Substitutions at the interface of a minibinder and a VOC domain-containing protein

The starting design is a helical minibinder of 89 residues that lies across the strands and adjoining loops of its target, a VOC domain-containing protein from Actinomycetota. All structures and outcomes described here are computed, and none comes from an assay.

Target sequence: MGNPIVHFELMVTDPAKAKGFYTKVFDWTIEESSMPGYSMITTGTPPAGGMMAKPEMAPMSALNTYFGVDDVDATLAKAVAAGATTIAPKMEIPGMGYWAMFTDPDGIPIGIFQGQ

Starting design: SKKLSKKNLRIAMYYGGGAFYAFFGSLPDDADDINEDKLEKFLENYFDEDEIEDVVDDILDALDDFKDGDIDAEEFMRDAMRIILEAAQ

Predicted structure:
Amino acid sequence: MGNPIVHFELMVTDPAKAKGFYTKVFDWTIEESSMPGYSMITTGTPPAGGMMAKPEMAPMSALNTYFGVDDVDATLAKAVAAGATTIAPKMEIPGMGYWAMFTDPDGIPIGIFQGQ
Amino acid sequence: SKKLSKKNLRIAMYYGGGAFYAFFGSLPDDADDINEDKLEKFLENYFDEDEIEDVVDDILDALDDFKDGDIDAEEFMRDAMRIILEAAQ
């Protein structure tokens, strides 16, 4: 069974400038979603991504990934048993599914997503 | 342990921004409501009862500003994130 990256996310300081950059470099479409301040990125082949402004307090911009899982609670339990730390327990994303986050033993933040 | 660290909350919000945006965008089912129960249950992972009350009050004030037209929906979601991040300092 696979746990692929199902979504990626660019947290940037200036979404308009980042859109200009990535559409010059890659054959991407970046369009505003129905969620204000969040743009969808289509790359031609899954996974699709998102783009938003990082929180002002965040120390740096980031590229994040969400790994697809069958059960966020079960995956969190396996991760913790293997040395991870839960940093966000299961959170409902209405209409879409569930999300959670842990840091791996190296401290890398890892997002997981359970689709509905 | 009953509570996750506030530092870990900050990390989760820095790296899970879209998930939190979707969560905050879903709290008001219409312009008059915020789903306080979902927000409080989430905050219980990190904060004590008095801290939760203060954070919820501040977010409700931002929701009032949105309903009055003083801020738009994106500003509301950014303010909700900022309020929680400041409380997590």
């Amino acid at each position: 069974m696979g746990n692929p990256i199902v979504h990626f996310e660019l947290m940037v300081t200036d979404p308009a400038k980042a859109k200009g950059f990535y559409t010059k470099v890659f054959d991407w479409t970046i369009e505003e979603s129905s969620m204000p301040g969040y743009s969808m990125i289509t790359t031609g082949t899954p996974p699709a991504g998102g783009m938003m402004a990082k929180p002002e307090m965040a120390p740096m911009s980031a590229l994040n990934t969400y790994f697809g899982v069958d059960d966020v609670d079960a995956t969190l339990a396996k991760a913790v048993a293997a040395g991870a730390t839960t940093i966000a327990p299961k959170m409902e994303i209405p209409g879409m599914g569930y999300w959670a986050m842990f840091t791996d033993p190296d401290g890398i933040p890892i997002g997981i997503f359970q689709g509905q | 342990s009953k509570k996750l660290s506030k530092k870990n909350l900050r990390i989760a919000m820095y790296y899970g921004g879209g998930a939190f945006y979707a969560f905050f965008g879903s709290l008001p089912d219409d312009a008059d409501d915020i789903n306080e129960d979902k927000l409080e249950k989430f905050l219980e992972n990190y904060f004590d009862e008095d801290e939760i009350e203060d954070v919820v009050d501040d977010i409700l004030d931002a929701l009032d500003d949105f309903k009055d037209g003083d801020i738009d929906a994106e500003e509301f979601m950014r303010d909700a994130m900022r309020i929680i991040l400041e409380a997590a300092q």

Binder helix 1 rests against target Ile87, Pro109 and the loop from Met57 to Pro59. In helix 2, the backbone of Gly18 hydrogen-bonds to target Glu9, Phe20 meets target Met91 and Trp99, and Tyr21 covers target Met35, Gly37 and Met52. Helix 3 contributes a hydrogen bond from Tyr46 to the backbone of target Ile87, while helix 5 lies along the target loops bearing Pro36 and Met57. Each trial modifies the parent sequence, the best design up to that point.

Trial 1 introduces A19P and G25H, and predicted affinity increases. Binder Ala19 reaches only target Trp99, whereas proline also meets Tyr66 and Ile93. Where Gly25 has no stable contact, histidine lies against target Met35 and hydrogen-bonds to the Ser34 backbone. Proline's compact ring plausibly suits the aromatic patch, though either substitution could account for the gain. Both enter the parent sequence.

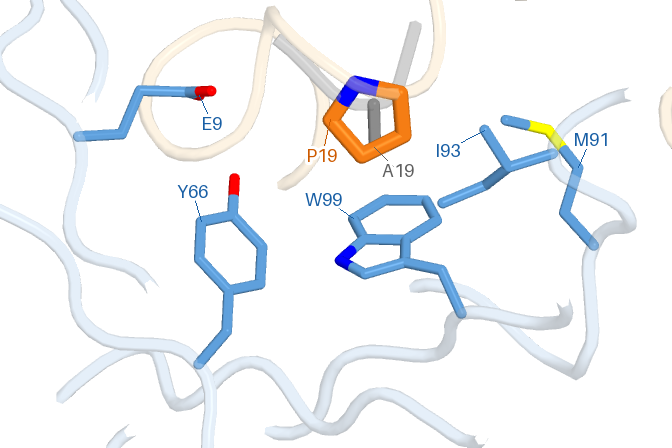
A19P beside target Tyr66, Ile93 and Trp99, with the old side chain gray, the new one orange and target residues blue. Dashes in these pictures mark polar contacts in a single prediction; the text goes by what most predictions agree on, which may be fewer bonds.

Trial 2 combines F42Y and L85Y, which are expected to reduce affinity greatly. Binder Phe42 lies against target Ala88, Pro89 and Met91; tyrosine trades these contacts for a hydrogen bond to the Glu92 backbone. Binder Tyr85 retains target Pro55 but loses Met57, and binder Gly17 loses its backbone bond to target Glu9. The new polar contact apparently cannot offset this wider rearrangement, and the parent sequence stands.

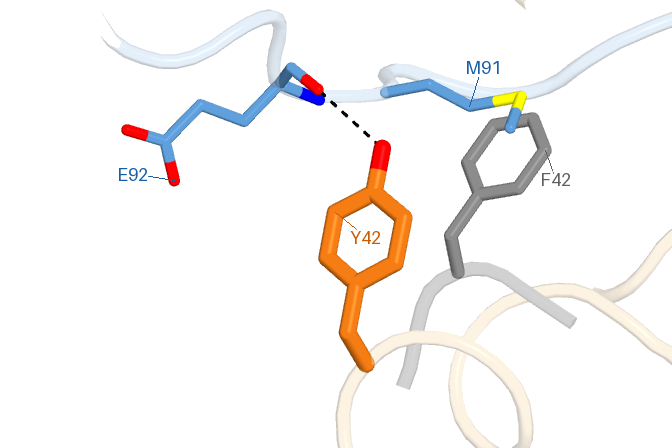
F42Y near target Met91 and Glu92, with the old binder superposed on the new pose.

With Y21K and A73E, trial 3 underperforms in silico and is set aside. Binder Lys21 keeps tyrosine's contacts with target Gly37 and Met52, adds Met35 and Tyr38, and hydrogen-bonds to the Pro36 backbone. Binder Glu73 touches target Pro36, as alanine does. The loss of a salt bridge between binder Lys38 and target Glu92 aside, the contacts offer little explanation, although a flexible, charged chain may suit this methionine-rich patch less than a ring.

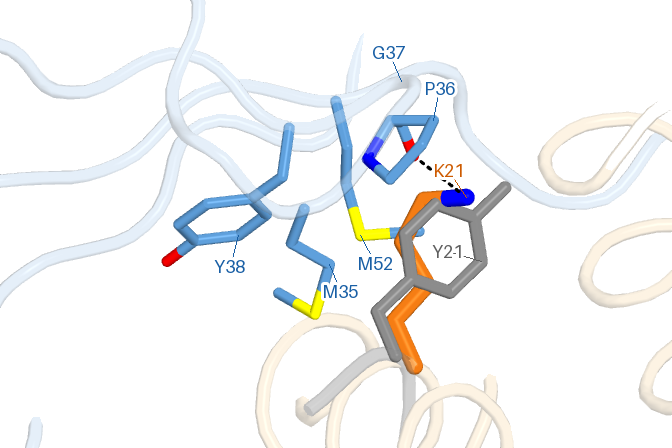
Y21K among target Met35, Pro36, Gly37, Tyr38 and Met52.

Trial 4 makes L4A, A12Q, M13S and P19D, and predicted affinity decreases sharply. The variant cannot be placed reliably, so its contacts are unknown and it is discarded. In the parent sequence, Leu4 meets target Pro89, Ala12 meets Ile87, Met13 grazes Met11 and Pro55, and Pro19 sits by Tyr66 and Trp99. Each substitution reduces nonpolar character, and a charge against those aromatic rings may be especially costly.

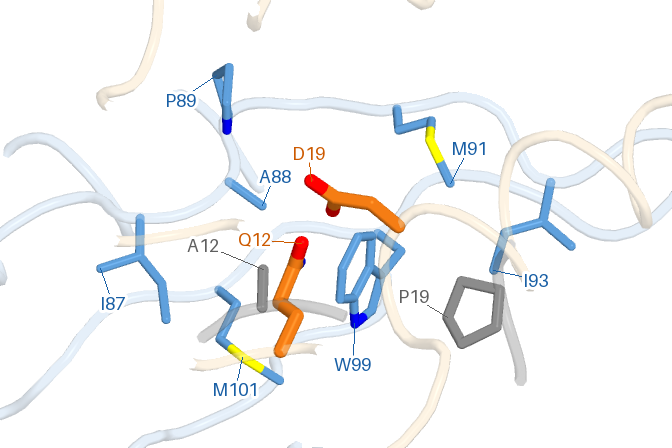
P19D and A12Q near target Ile87, Met91 and Trp99, with the variant superposed on the earlier design's pose.

In trial 5, Y15N and G17A are expected to reduce affinity, and neither is kept. Binder Asn15 retains target Pro109 but gives up tyrosine's contacts with Ala62 and Asn64, including a backbone hydrogen bond. Binder Ala17 still bonds to target Glu9, and its methyl group reaches Tyr38 and Met52. However, binder Gly18 loses its bond to Glu9 and Pro19 leaves target Tyr66 and Ile93, suggesting that the start of helix 2 is displaced.

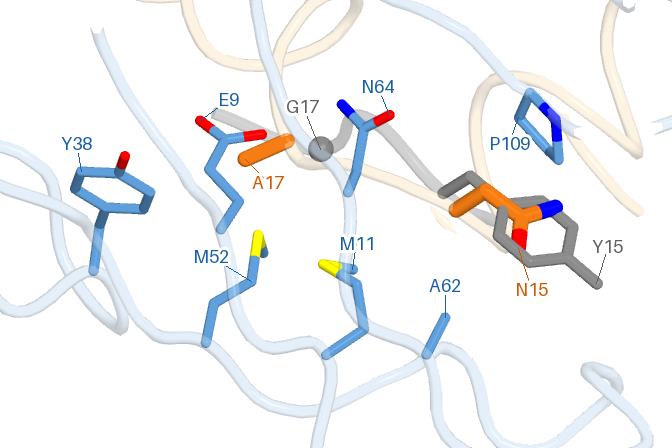
Y15N and G17A with target Glu9, Tyr38, Met52, Asn64 and Pro109.

Trial 6, comprising N8L, A22Q, E74D and M81F, underperforms by a wide margin in silico and is dropped. Binder Leu8 keeps asparagine's contact with target Ile87, while Gln22 and Phe81 turn glancing contacts into closer ones with target Met35 and Pro55, respectively. The shorter binder Asp74 loses target Pro36 and only skims Gly37, and binder Gly17 releases target Glu9. These losses may outweigh the added packing, but no single cause is isolated.

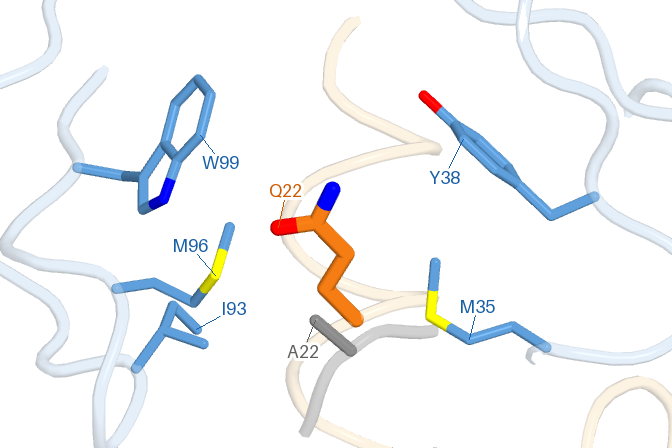
A22Q with target Met35, Tyr38 and Ile93.

For G17V, F20S, Y46F and E74Q in trial 7, predicted affinity decreases steeply. No dependable arrangement emerges, and the parent sequence is retained. Valine adds branched bulk where the binder backbone approaches target Glu9, serine removes the ring against target Met91 and Trp99, and phenylalanine lacks the hydroxyl that bonds to target Ile87. Glutamine removes a charge beside target Pro36 and Gly37. Any of these could contribute.

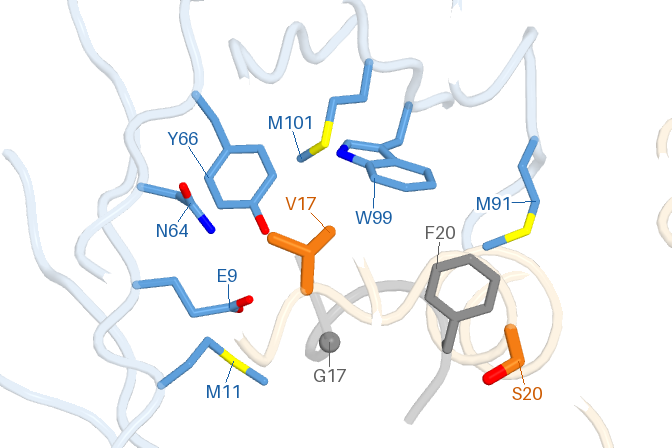
G17V and F20S near target Glu9, Met91 and Trp99, with the variant overlaid on the earlier design's pose.

Trial 8 pairs I11L with Y15N and leaves predicted affinity essentially unchanged, so neither is adopted. Binder Leu11 only brushes target Ile87, which isoleucine contacts more fully. Binder Asn15 this time preserves the backbone bond to target Asn64 and touches Met101 and Pro109. The tyrosine ring thus seems dispensable here, which points toward G17A, alone or in combination, as the difficulty in trial 5.

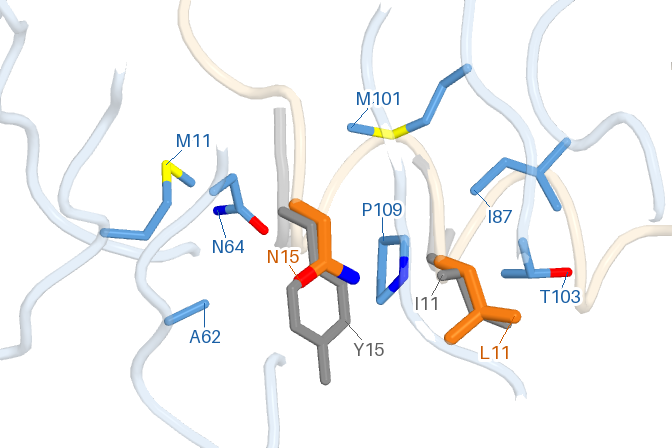
Y15N and I11L with target Asn64, Ile87, Met101 and Pro109.

Trial 9 brings together Y21K, Y46E, E74R and Q89I; it underperforms severely in silico and is rejected. Its position on the target is uncertain. The substitutions remove the binder's ring against target Gly37 and Met52, replace its hydrogen-bonding tyrosine at target Ile87 with a shorter acid, reverse a charge beside target Pro36, and exchange a polar residue for a nonpolar one at target Met57. Their individual effects cannot be separated.

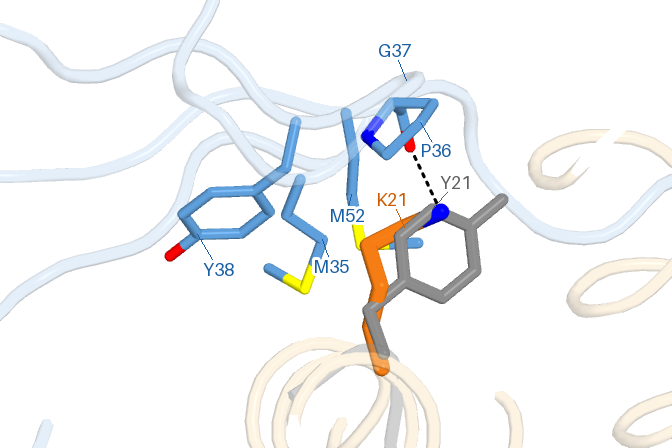
Y21K near target Met35, Gly37, Tyr38 and Met52.

In trial 10, L4I, I11L, N35V and F42Y are together expected to enhance affinity. Binder Ile4 adds target Ile87 to leucine's contact with Pro89. Binder Tyr42 stays against target Pro89 and Met91 while hydrogen-bonding to the Pro89 backbone, so, unlike in trial 2, it gains a polar contact with most of its packing intact. Binder Leu11 again only brushes target Ile87, and Val35 loses asparagine's contact with target Pro94. Positions 4 and 42 are the likelier contributors, but all four substitutions pass into the parent sequence together.

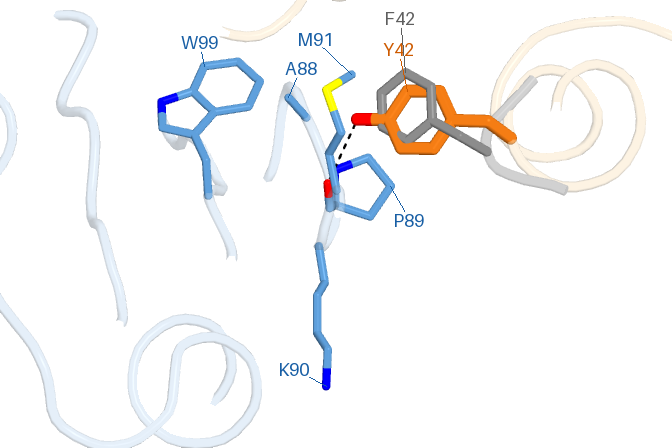
F42Y beside target Ala88, Pro89 and Met91.

Trial 11 applies A22L, Y46H, M81L and E86M, and predicted affinity decreases markedly. With no reliable model of the complex, the variant is abandoned. In the parent sequence, Ala22 meets target Met35, Met81 grazes Pro55 and Glu86 touches Met57. Leucine may crowd the first of these sites, and histidine may be too short to reproduce the bond from binder Tyr46 to target Ile87.

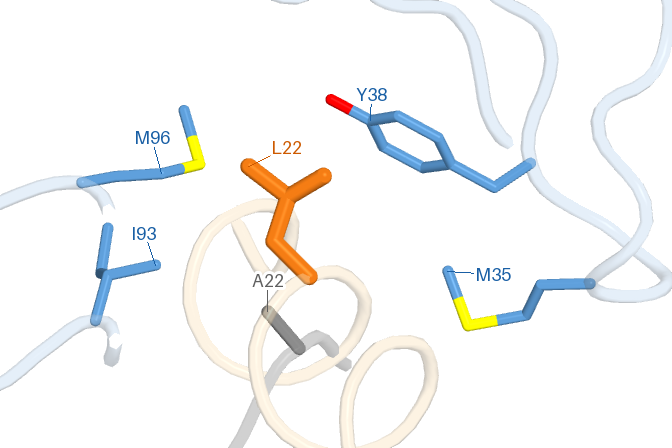
A22L near target Met35, Tyr38 and Ile93.

F20L and Y46Q, in trial 12, are expected to reduce affinity substantially and are not retained. Again the binder has no trustworthy placement. Leucine remains hydrophobic but lacks the flat face that binder Phe20 presents to target Met91 and Trp99. Glutamine can form hydrogen bonds, but lacks tyrosine's rigid reach toward the target Ile87 backbone. At least one of these aromatic residues therefore appears important.

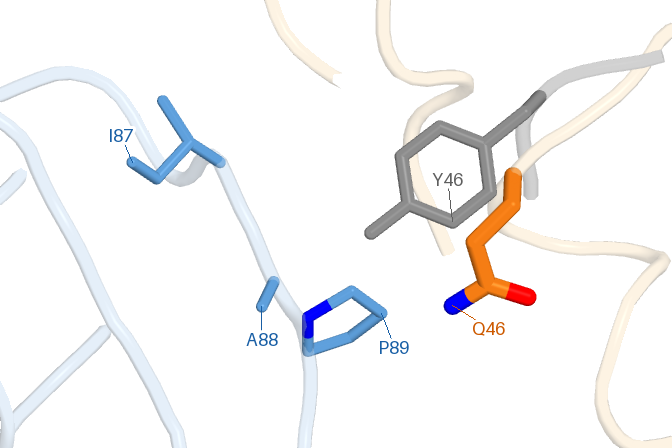
Y46Q near target Ile87, Ala88 and Pro89, with the variant superposed on the earlier design's pose.

Trial 13 introduces L11F and H25L and underperforms in silico, leaving the parent sequence in place. Despite its size, binder Phe11 remains as peripheral to target Ile87 and Thr103 as leucine. Binder Leu25 keeps histidine's contact with target Met35 and adds Pro36, while binder Ala22 loses Met35. The contacts do not clearly explain the decline.

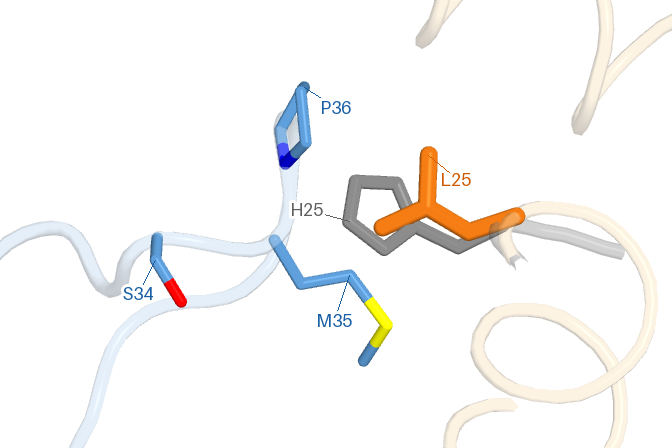
H25L beside target Ser34, Met35 and Pro36.

Predicted affinity decreases with Y21A, A22V, A73S and E74D in trial 14, and the set is discarded. Binder Ala21 retains target Met52 but loses Met35 and Gly37. Binder Val22 adds target Ile93 to alanine's contact with Met35, Ser73 stays marginal at target Pro36, and Asp74 loses target Gly37. Binder Met77 also leaves target Met35 and Pro36, suggesting that reduced coverage of this loop is responsible.

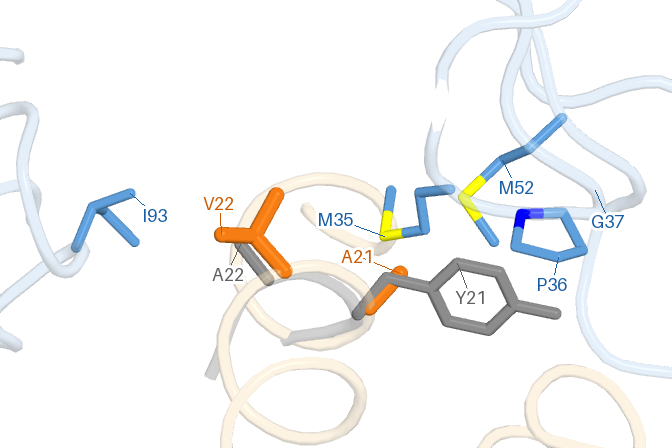
Y21A and A22V among target Met35, Gly37, Met52 and Ile93.

Trial 15, with P19N and H25A, is expected to reduce affinity and is not carried forward. Binder Asn19 keeps proline's contacts with target Tyr66 and Trp99 and adds a hydrogen bond to Tyr66, while Ala25 still touches target Met35. Elsewhere, binder Ser26 leaves target Pro94 and Tyr42 loses its bond to target Pro89. The new bond may not repay the cost of burying an amide and removing two rings.

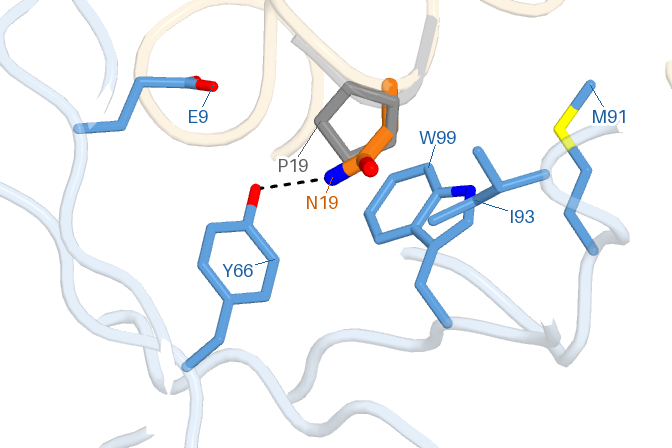
P19N with target Tyr66, Ile93 and Trp99.

Trial 16 combines I4V and Y21E, and predicted affinity decreases considerably, so the parent sequence stands. Binder Val4 preserves isoleucine's contacts with target Ile87 and Pro89 and adds Thr86. Binder Glu21 retains only target Met52, losing Met35 and Gly37, while binder Glu74 and Leu85 leave target Gly37 and Pro55, respectively. A carboxylate on this largely nonpolar patch is the more plausible cause.

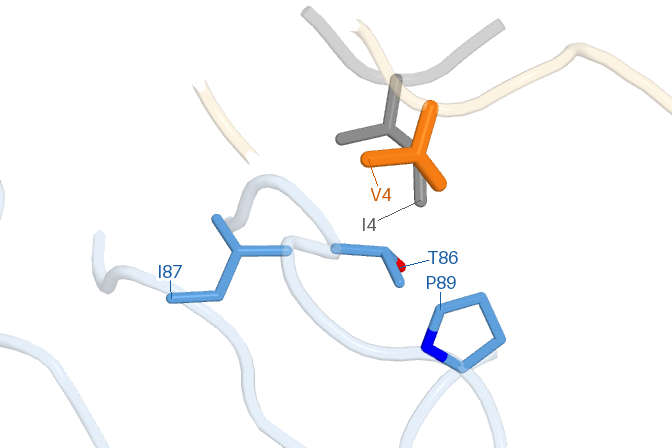
I4V beside target Thr86, Ile87 and Pro89.

In trial 17, L11I and F23Y perform on a par with the parent sequence in silico and are not adopted. Binder Ile11 restores closer contact with target Ile87 and Pro109, and Tyr23 meets target Met91 as phenylalanine does. Unless their effects cancel, both positions seem to tolerate these conservative exchanges.

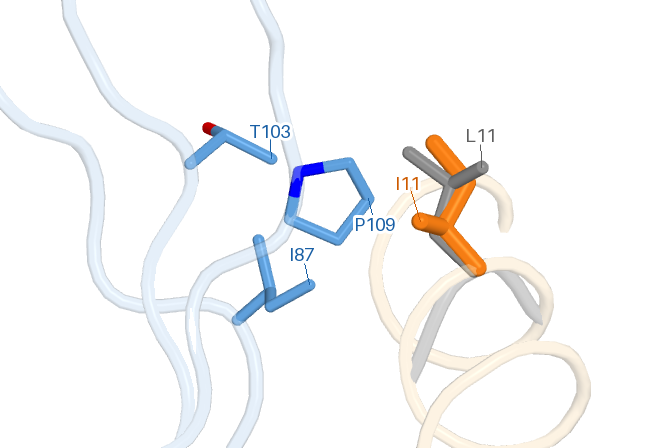
L11I with target Ile87, Thr103 and Pro109.

Trial 18 makes A12F and G16M, which are expected to reduce affinity strongly and are rejected. Binder Phe12 adds target Ala88 to alanine's contact with Ile87. Binder Met16, like glycine, makes only glancing contacts around target Glu9, Asn64 and Tyr66. Meanwhile, binder Phe20 loses target Trp99, Ser26 loses Pro94 and Met77 loses Met35, as though the added bulk lifts the binder from the surface.

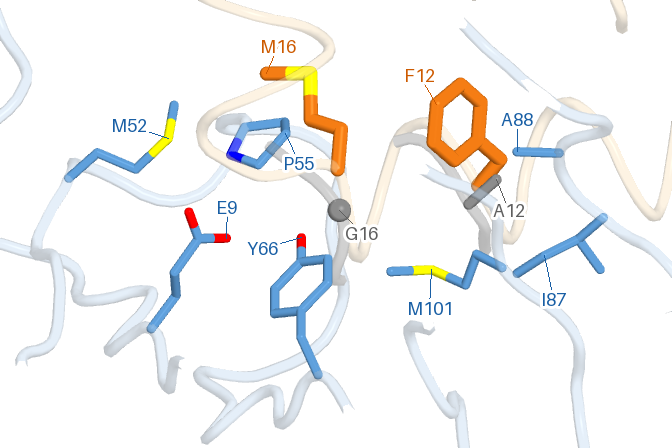
G16M and A12F among target Glu9, Met52, Tyr66, Ile87 and Ala88.

The best design overall is that of trial 10, carrying L4I, I11L, A19P, G25H, N35V and F42Y. It far outperforms the starting design in silico, and its interface is modelled with confidence.

Final design: SKKISKKNLRLAMYYGGGPFYAFFHSLPDDADDIVEDKLEKYLENYFDEDEIEDVVDDILDALDDFKDGDIDAEEFMRDAMRIILEAAQ

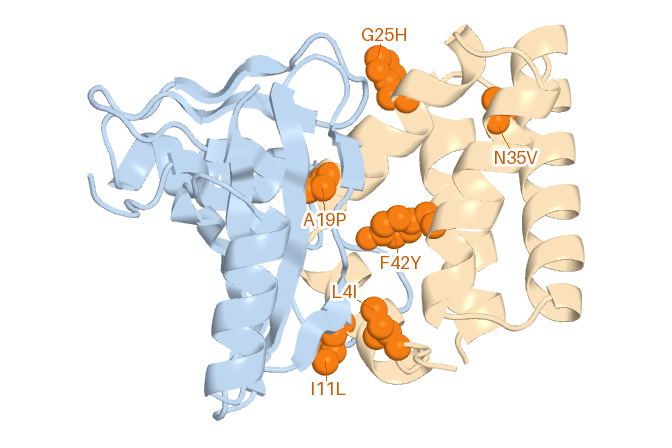
The final complex, with the target pale blue, the binder pale orange and the side chains that differ from the start as orange spheres.

Although no substitution is tested alone, the predictions favor a closely seated binder with rings on the target's nonpolar patches. Binder Pro19 suits target Tyr66 and Trp99, Phe20 covers Met91 and Trp99, and Tyr21 spans Met35, Gly37 and Met52, with His25 also against Met35. Along target Ile87 to Met91, they favor an aliphatic residue at binder position 4 and tyrosines at 42 and 46 that reach the target backbone; every variant replacing Tyr46 loses its reliable placement. Binder Glu74 is best retained beside target Pro36 and Gly37, whereas positions 11, 15 and 23 allow some latitude.

The predictions also favor a small alanine at binder position 12 and glycines at 16 to 18, where the backbone approaches target Glu9. They disfavor bulk at 12, 16 and 17, polar replacements at 19, loss of the ring at 20, and charged or very small residues at 21.